# Reading a minibinder interface on ARL3

The target is ADP-ribosylation factor-like protein 3 (ARL3), a small GTPase involved in delivering lipid-modified proteins to cilia.

Target sequence: MGEVQKGLFSVIQKLKGSTEQELRIVLLGLDNAGKTTLLKKLASEDVNTITPTQGFNIKSVASNGMKLNVWDIGGQRKIRPFWKKYLENTDLLIYVIDSADKKRFEETGQELSELIEEENLKGVPVLIFANKQDLVSAAPASEIAEGLNLHTYRDREWQIQACSALSGEGVQDGMNWICNNIVNKKK

The binder has 67 residues and meets the target with two helices.

Starting binder sequence: SEEEEEEEARYREILQLIDQMMEAHKMYMAAERALKRGKDPKKNKKKMKMYTEKMQEINRRMEKALQ

Computed backbone of the complex, before any changes:
Amino acid sequence: MGEVQKGLFSVIQKLKGSTEQELRIVLLGLDNAGKTTLLKKLASEDVNTITPTQGFNIKSVASNGMKLNVWDIGGQRKIRPFWKKYLENTDLLIYVIDSADKKRFEETGQELSELIEEENLKGVPVLIFANKQDLVSAAPASEIAEGLNLHTYRDREWQIQACSALSGEGVQDGMNWICNNIVNKKK
Amino acid sequence: SEEEEEEEARYREILQLIDQMMEAHKMYMAAERALKRGKDPKKNKKKMKMYTEKMQEINRRMEKALQ
Repeated sequence: MGEVQKGLFSVIQKLKGSTEQELRIVLLGLDNAGKTTLLKKLASEDVNTITPTQGFNIKSVASNGMKLNVWDIGGQRKIRPFWKKYLENTDLLIYVIDSADKKRFEETGQELSELIEEENLKGVPVLIFANKQDLVSAAPASEIAEGLNLHTYRDREWQIQACSALSGEGVQDGMNWICNNIVNKKK
Repeated sequence: SEEEEEEEARYREILQLIDQMMEAHKMYMAAERALKRGKDPKKNKKKMKMYTEKMQEINRRMEKALQ
């Protein structure tokens, strides 16, 4: 879609009034998966100096005619029991995996499996970022999808997206999936 | 036991902080929307500042509770 067509579409939406769609997105994953870096890249912030999340990190991001309210609540073991409290009114779960940390694939797979069973996430789409693909040791997204048994997810939309939050590669492709599968279907 | 009672109280405090953060953020977003519509700019800028400070305090308490 060309620049002229995007501009005209935006003007039409503004003239029609409150058509801006707001989504509540919960960003989860184990500690050190790269959630904070990903969130800052989505918000166009500097990602060269990132500290681990120890409390709440909430960002509003404008993307593809949407306002995304993204909640990054940490992934340390002691915070994980509280993940379910944040799930009310969630429109999309983004789950981030360190593709190079193969030792923790079983751990992260267990956490994701438990999340998918939560009532507040019933039918809620899931976007999985297979992050840190800039590292040579990173497992391919297809290998991660197989290990997570994503093919058994039949009650919701899901996608796995290879990415590097550090470089930004693949991140926009994930955002495009959200737009095409979440926003356009709500019409 | 006292240890079980203290851990249960800490657990409830964390749940309360989550609720407070979700509410504060909701109020921040309401003020932001009102400001974008041109409603009472001085009042809504002040509300946004107030809720930003409240969210920062809630976050500090959460960090302490998680230690």

The site on the target combines a hydrophobic patch (F56, I58 and W71) with a helical stretch bearing K78, I79, F82, K85 and Y86. Around it lie the target's Q54 loop and charged residues including E22 and K67. All structures and binding effects here come from computation, and only experiments could confirm them.

Each round tests one binder replacement against the working design, meaning the best design so far.

## Helix 1 and the aromatic surface

Round 1 tests L15Y, at a leucine resting against target F82 and K85. The binder with L15Y should bind about as avidly as the starting design, so leucine stays. Tyrosine touches the same two residues, which suggests that its ring and hydroxyl find little extra to do.

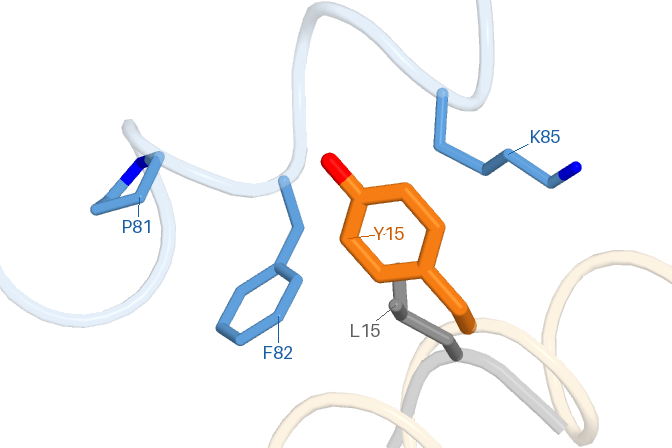
L15Y beside target P81, F82 and K85, with the old side chain in gray, the new one in orange and target residues in blue. Dashes in these pictures mark polar contacts in a single prediction; the text goes by what most predictions agree on, which may be fewer bonds.

Round 2 makes M21I, where methionine lies across target F56, I58 and W71. Predicted affinity goes up, and M21I enters the working design. Isoleucine touches target F56 and W71 only, and binder I18 loses its contact with F56, so the contacts do not explain the gain. One possibility is that isoleucine, branched close to the backbone, has less flexibility to give up on binding.

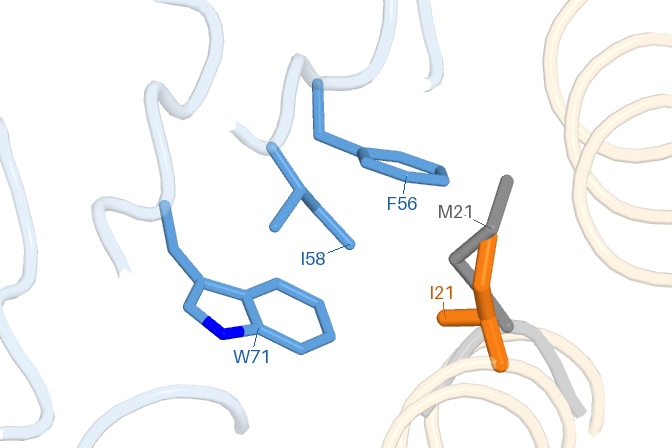
M21I with target F56, I58 and W71.

## Helix 2 and the target's Q54 loop

Round 3 tries E63L, replacing a glutamate that only grazes target Q54. With this replacement, engagement will likely be about the same, and the working design is unchanged. Leucine settles against Q54, while elsewhere binder E32 comes near the similarly charged target E22. Trading the charge at position 63 for nonpolar contact seems to bring no net benefit.

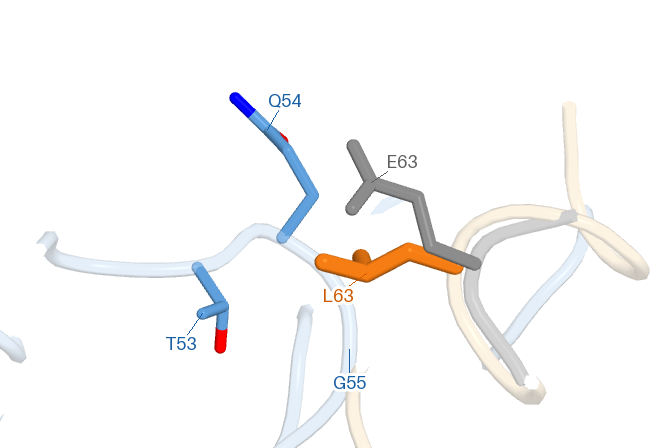
E63L near target T53, Q54 and G55.

Round 4 tests E63Q on the same glutamate, with its faint contact to target Q54. The predicted direction for binding is upward, and E63Q is carried forward. Glutamine lies against Q54 and forms a hydrogen bond to its backbone. An amide can donate a hydrogen bond, which neither a carboxylate nor a leucine side chain can, and this may be what sets it apart.

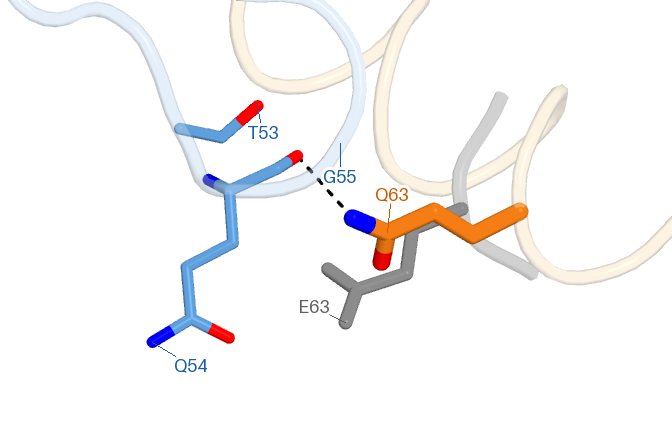
E63Q near target T53, Q54 and G55.

Round 5 introduces N59W at an asparagine that touches target F56. All told, the variant is expected to bind more weakly, and it is set aside. Tryptophan reaches target G55 as well as F56, but binder M62 leaves F56 and binder Q63 loses its hydrogen bond. The large ring probably makes room for itself at its neighbors' expense.

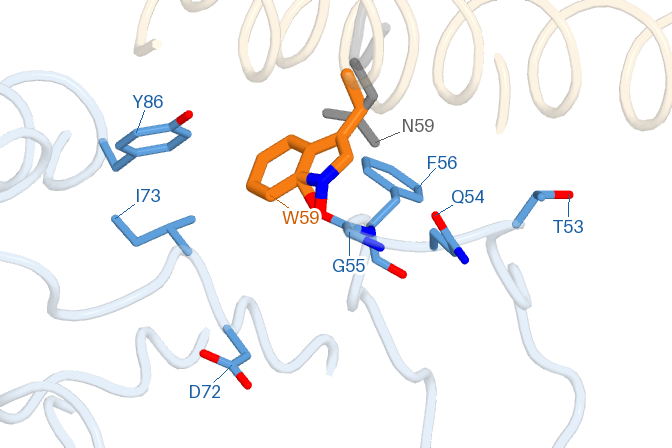
N59W with nearby target residues, including Q54, G55, F56 and Y86.

## Helix 1 toward the charged rim

Round 6 makes K26P, at a lysine with no lasting contact to the target. In the model, K26P appears to boost binding, and it joins M21I and E63Q in the working design.

Proline has no lasting target contact either, but other contacts shift. Binder I21 now meets target I58, binder M22 meets target R24, and the binder's own I58 meets target F56. Binder Y28 leaves target I50, and the hydrogen bond from binder Q63 disappears. Proline lacks a backbone amide hydrogen and often bends a helix, so it may work by changing how the binder sits on the site.

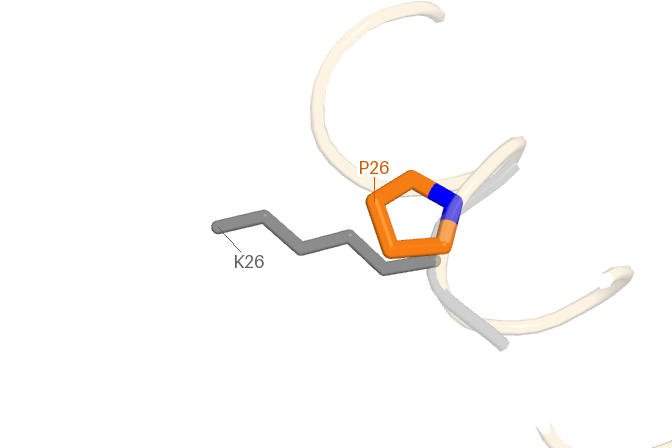
K26P, with no target residue close enough to be drawn.

Round 7 tries K36R. The lysine forms a salt bridge with target E20 and sits near the positive target K67. The binder with K36R should bind about as avidly as the working design, which keeps lysine. Arginine pairs with target E22 instead and remains near K67. Binder M29 gains contact with K67, while binder E32 approaches the negative E22. The exchange of partners appears to be an even trade.

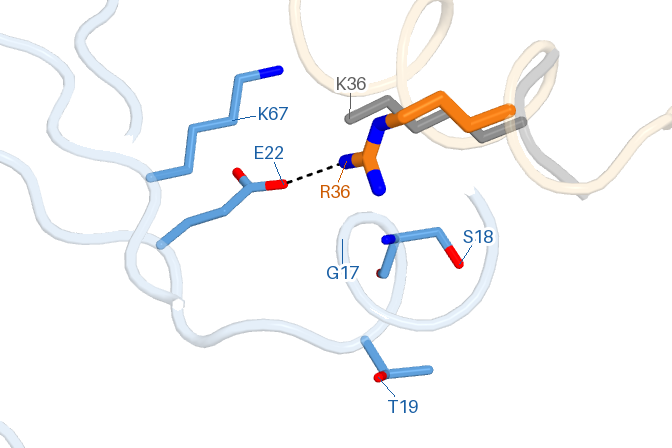
K36R near target S18, T19, E22 and K67, with the old binder laid onto the new pose.

Round 8 tests E32R, reversing the charge of a glutamate that forms a salt bridge with target K67. Predicted affinity falls steeply, so glutamate stays. Arginine finds a salt bridge with target D46 and a hydrogen bond to target S60, and binder D19 pairs with target K85. However, binder I21, H25 and I58 lose their respective contacts with target I58, N69 and F56. The original charge pair may help hold the binder in register over the hydrophobic patch.

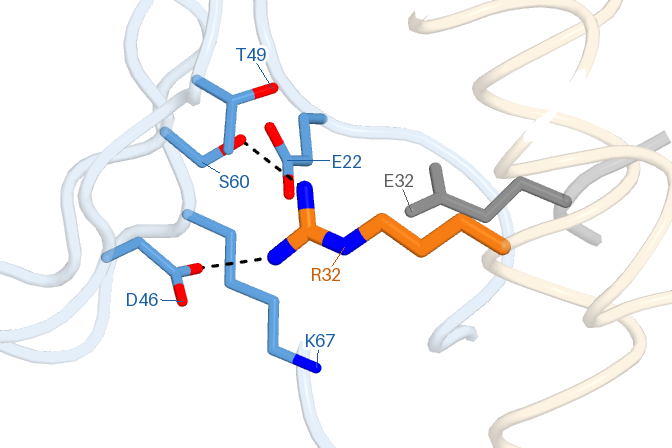
E32R among target E22, D46, T49, S60 and K67.

## The patch around target F56

Round 9 makes I21M, restoring methionine where isoleucine now touches target F56, I58 and W71. If the binder takes on I21M, its engagement will likely be greatly impaired, so isoleucine is retained. Methionine reaches the same residues, and binder I18 and M29 gain contacts with target F56 and K67, respectively. Binder R10 also approaches the like charge of target K78. These changes hardly explain so large a drop, but the direction agrees with round 2 and suggests that shape matters here.

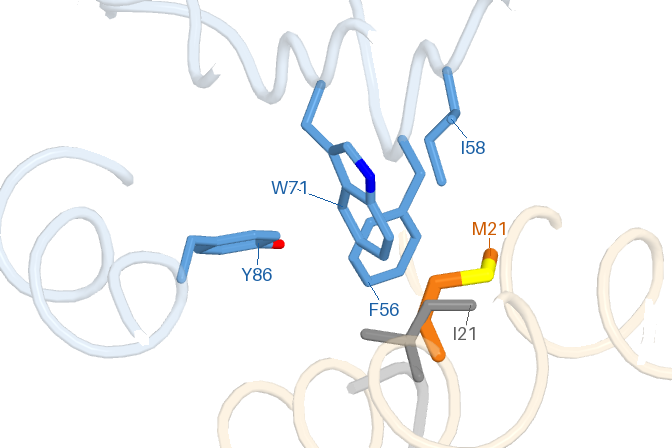
I21M with target F56, I58, W71 and Y86.

Round 10 tries I58R on the binder, whose isoleucine leans on target F56. The predicted direction is sharply downward, and the replacement is dropped. Arginine makes no persistent target contact, and binder I21 loses target I58. New contacts from binder D19 to target K85 and from binder L66 to target F82 apparently cannot compensate. A long, charged side chain is probably a poor substitute for compact hydrophobic cover over F56.

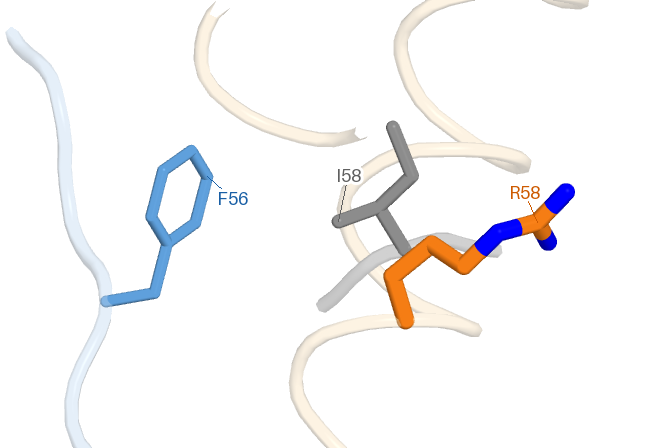
Binder I58R beside target F56.

## The surface around target F82

Round 11 tests L15I, again at the leucine against target F82 and K85. All told, the variant is predicted to bind much as before, and leucine remains. Isoleucine keeps both contacts, and binder D19 gains a salt bridge with K85. Together with round 1, this suggests that position 15 accepts several hydrophobic shapes.

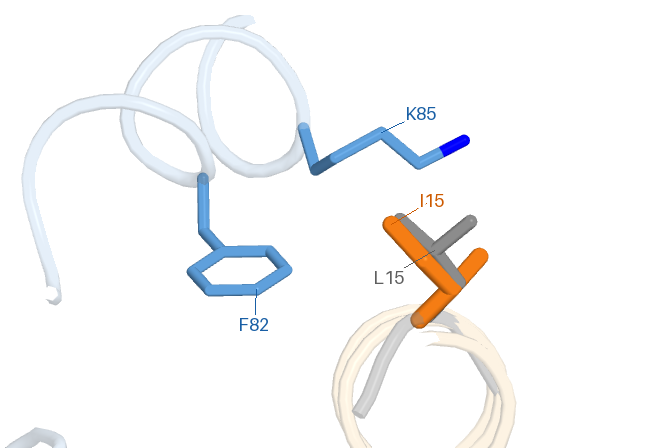
L15I with target F82 and K85.

Round 12 introduces I14W at an isoleucine that contacts target F82. In the model, I14W appears to compromise binding, so it is not kept. Tryptophan retains F82 and adds target I79, which leaves the loss unexplained by contacts alone. Its bulk may be awkward to accommodate against the target's helix.

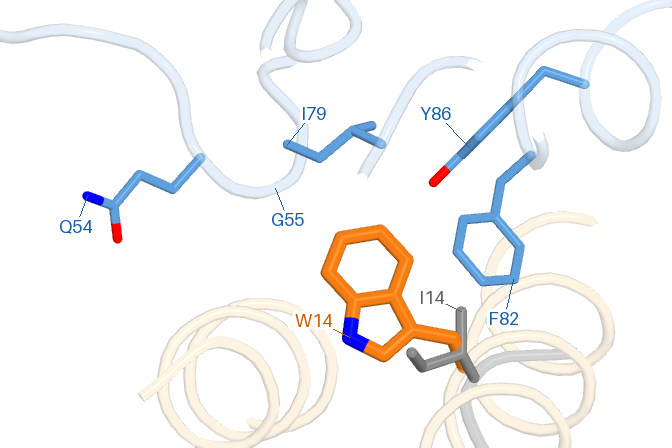
I14W among target Q54, G55, I79, F82 and Y86.

## Both helices across the aromatic surface

Round 13 makes I21F, at the isoleucine spanning target F56, I58 and W71. The binder with I21F should bind far less avidly than the working design, which keeps isoleucine. The modelled complex is too uncertain for its contacts to be read. A rigid ring may not fit a space that favors isoleucine even over flexible methionine.

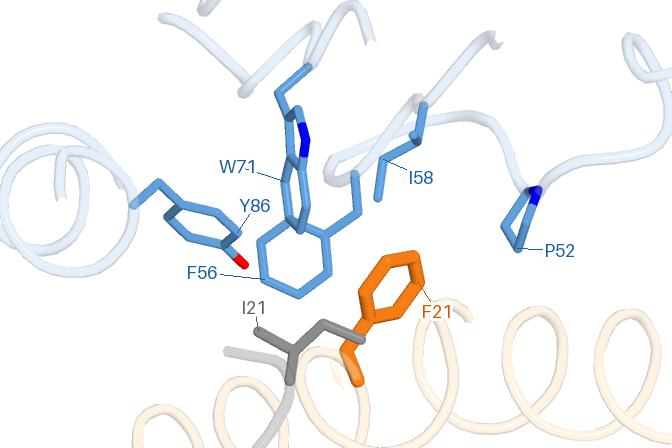
I21F with target P52, F56, I58, W71 and Y86.

Round 14 tries I58M, returning to the binder isoleucine that rests on target F56. Predicted affinity goes down, and isoleucine stays. Like arginine, methionine holds no stable target contact, and binder I21 again loses target I58. Binder D19 gains its salt bridge with target K85, and binder L66 settles against target K78. Hydrophobicity alone seems insufficient at this position, although methionine's lack of charge may explain why it costs less than arginine.

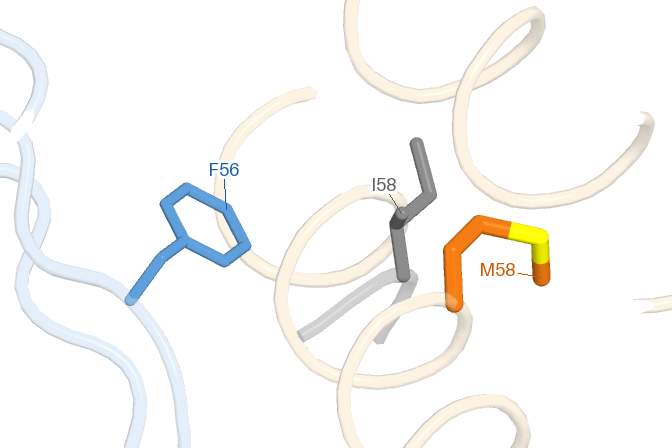
Binder I58M beside target F56.

Round 15 tests Y11F, removing the hydroxyl from a tyrosine that lies against target F82. Engagement will likely be preserved at about the same level, and the working design keeps tyrosine. Phenylalanine makes the same contact, so the hydroxyl probably contributes little.

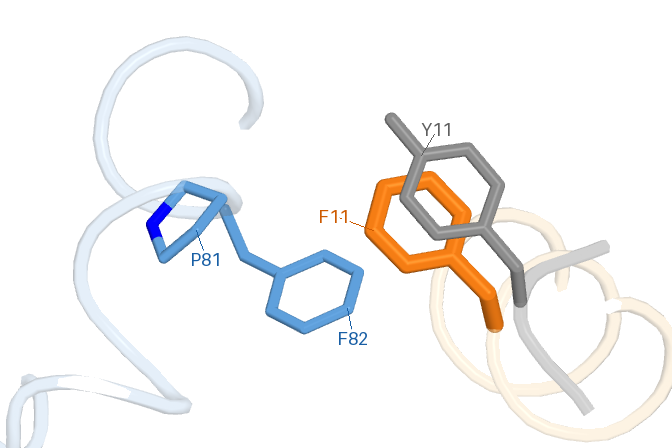
Y11F with target P81 and F82.

Round 16 makes N59L, at the asparagine touching target F56. The prediction for binding points downward, and asparagine is retained. Leucine still touches F56, but binder I58 and M62 both lose it, and binder I21 loses target I58. Farther out, binder Y28 and L66 gain contacts with target I50 and F82, respectively. As with tryptophan, a more hydrophobic residue here seems to disturb how its neighbors surround F56.

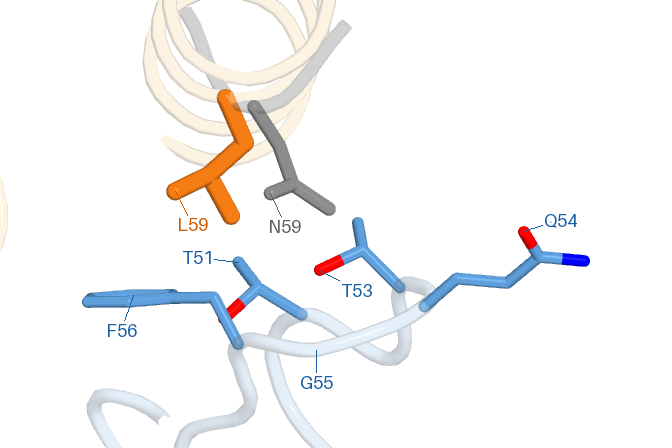
N59L near target T51, T53, Q54, G55 and F56.

## The whole interface

The best design of the series carries M21I/K26P/E63Q. It is predicted to bind far more strongly than the starting design, and its interface is modelled with confidence.

Final binder sequence: SEEEEEEEARYREILQLIDQIMEAHPMYMAAERALKRGKDPKKNKKKMKMYTEKMQEINRRMQKALQ

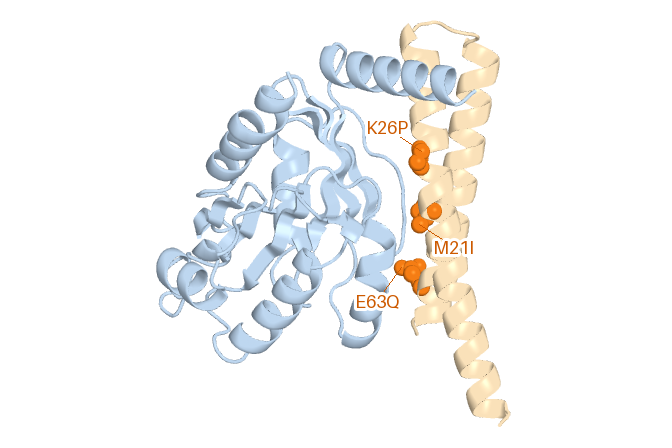
The whole final complex, with the target in pale blue, the binder in pale orange and the M21I/K26P/E63Q side chains as orange spheres.

The predictions favor a closely fitted hydrophobic center over target F56, I58 and W71. Isoleucine is the preferred residue among those tried at binder positions 21 and 58, and small, polar asparagine at 59. Binder M22, H25 and M62 complete this patch, though no round tests them.

Against target F82, the binder presents Y11, I14, L15 and I18. Position 11 accepts tyrosine or phenylalanine, and position 15 accepts leucine, isoleucine or tyrosine, while position 14 prefers isoleucine to tryptophan.

At the rim, the predictions favor glutamate at binder position 32, opposite target K67, and allow either lysine or arginine at 36. Glutamine is favored at 63, although its hydrogen bond is absent from the final model. Proline at 26 seems to help indirectly, a benefit that may be specific to this scaffold.

The changes to avoid, by these predictions, are bulky rings at binder positions 14, 21 and 59, long flexible side chains at 21 and 58, leucine at 59, and charge reversal at 32. Across the series, added contacts are a poor guide to predicted affinity when they come at the expense of the fit around target F56 and I58.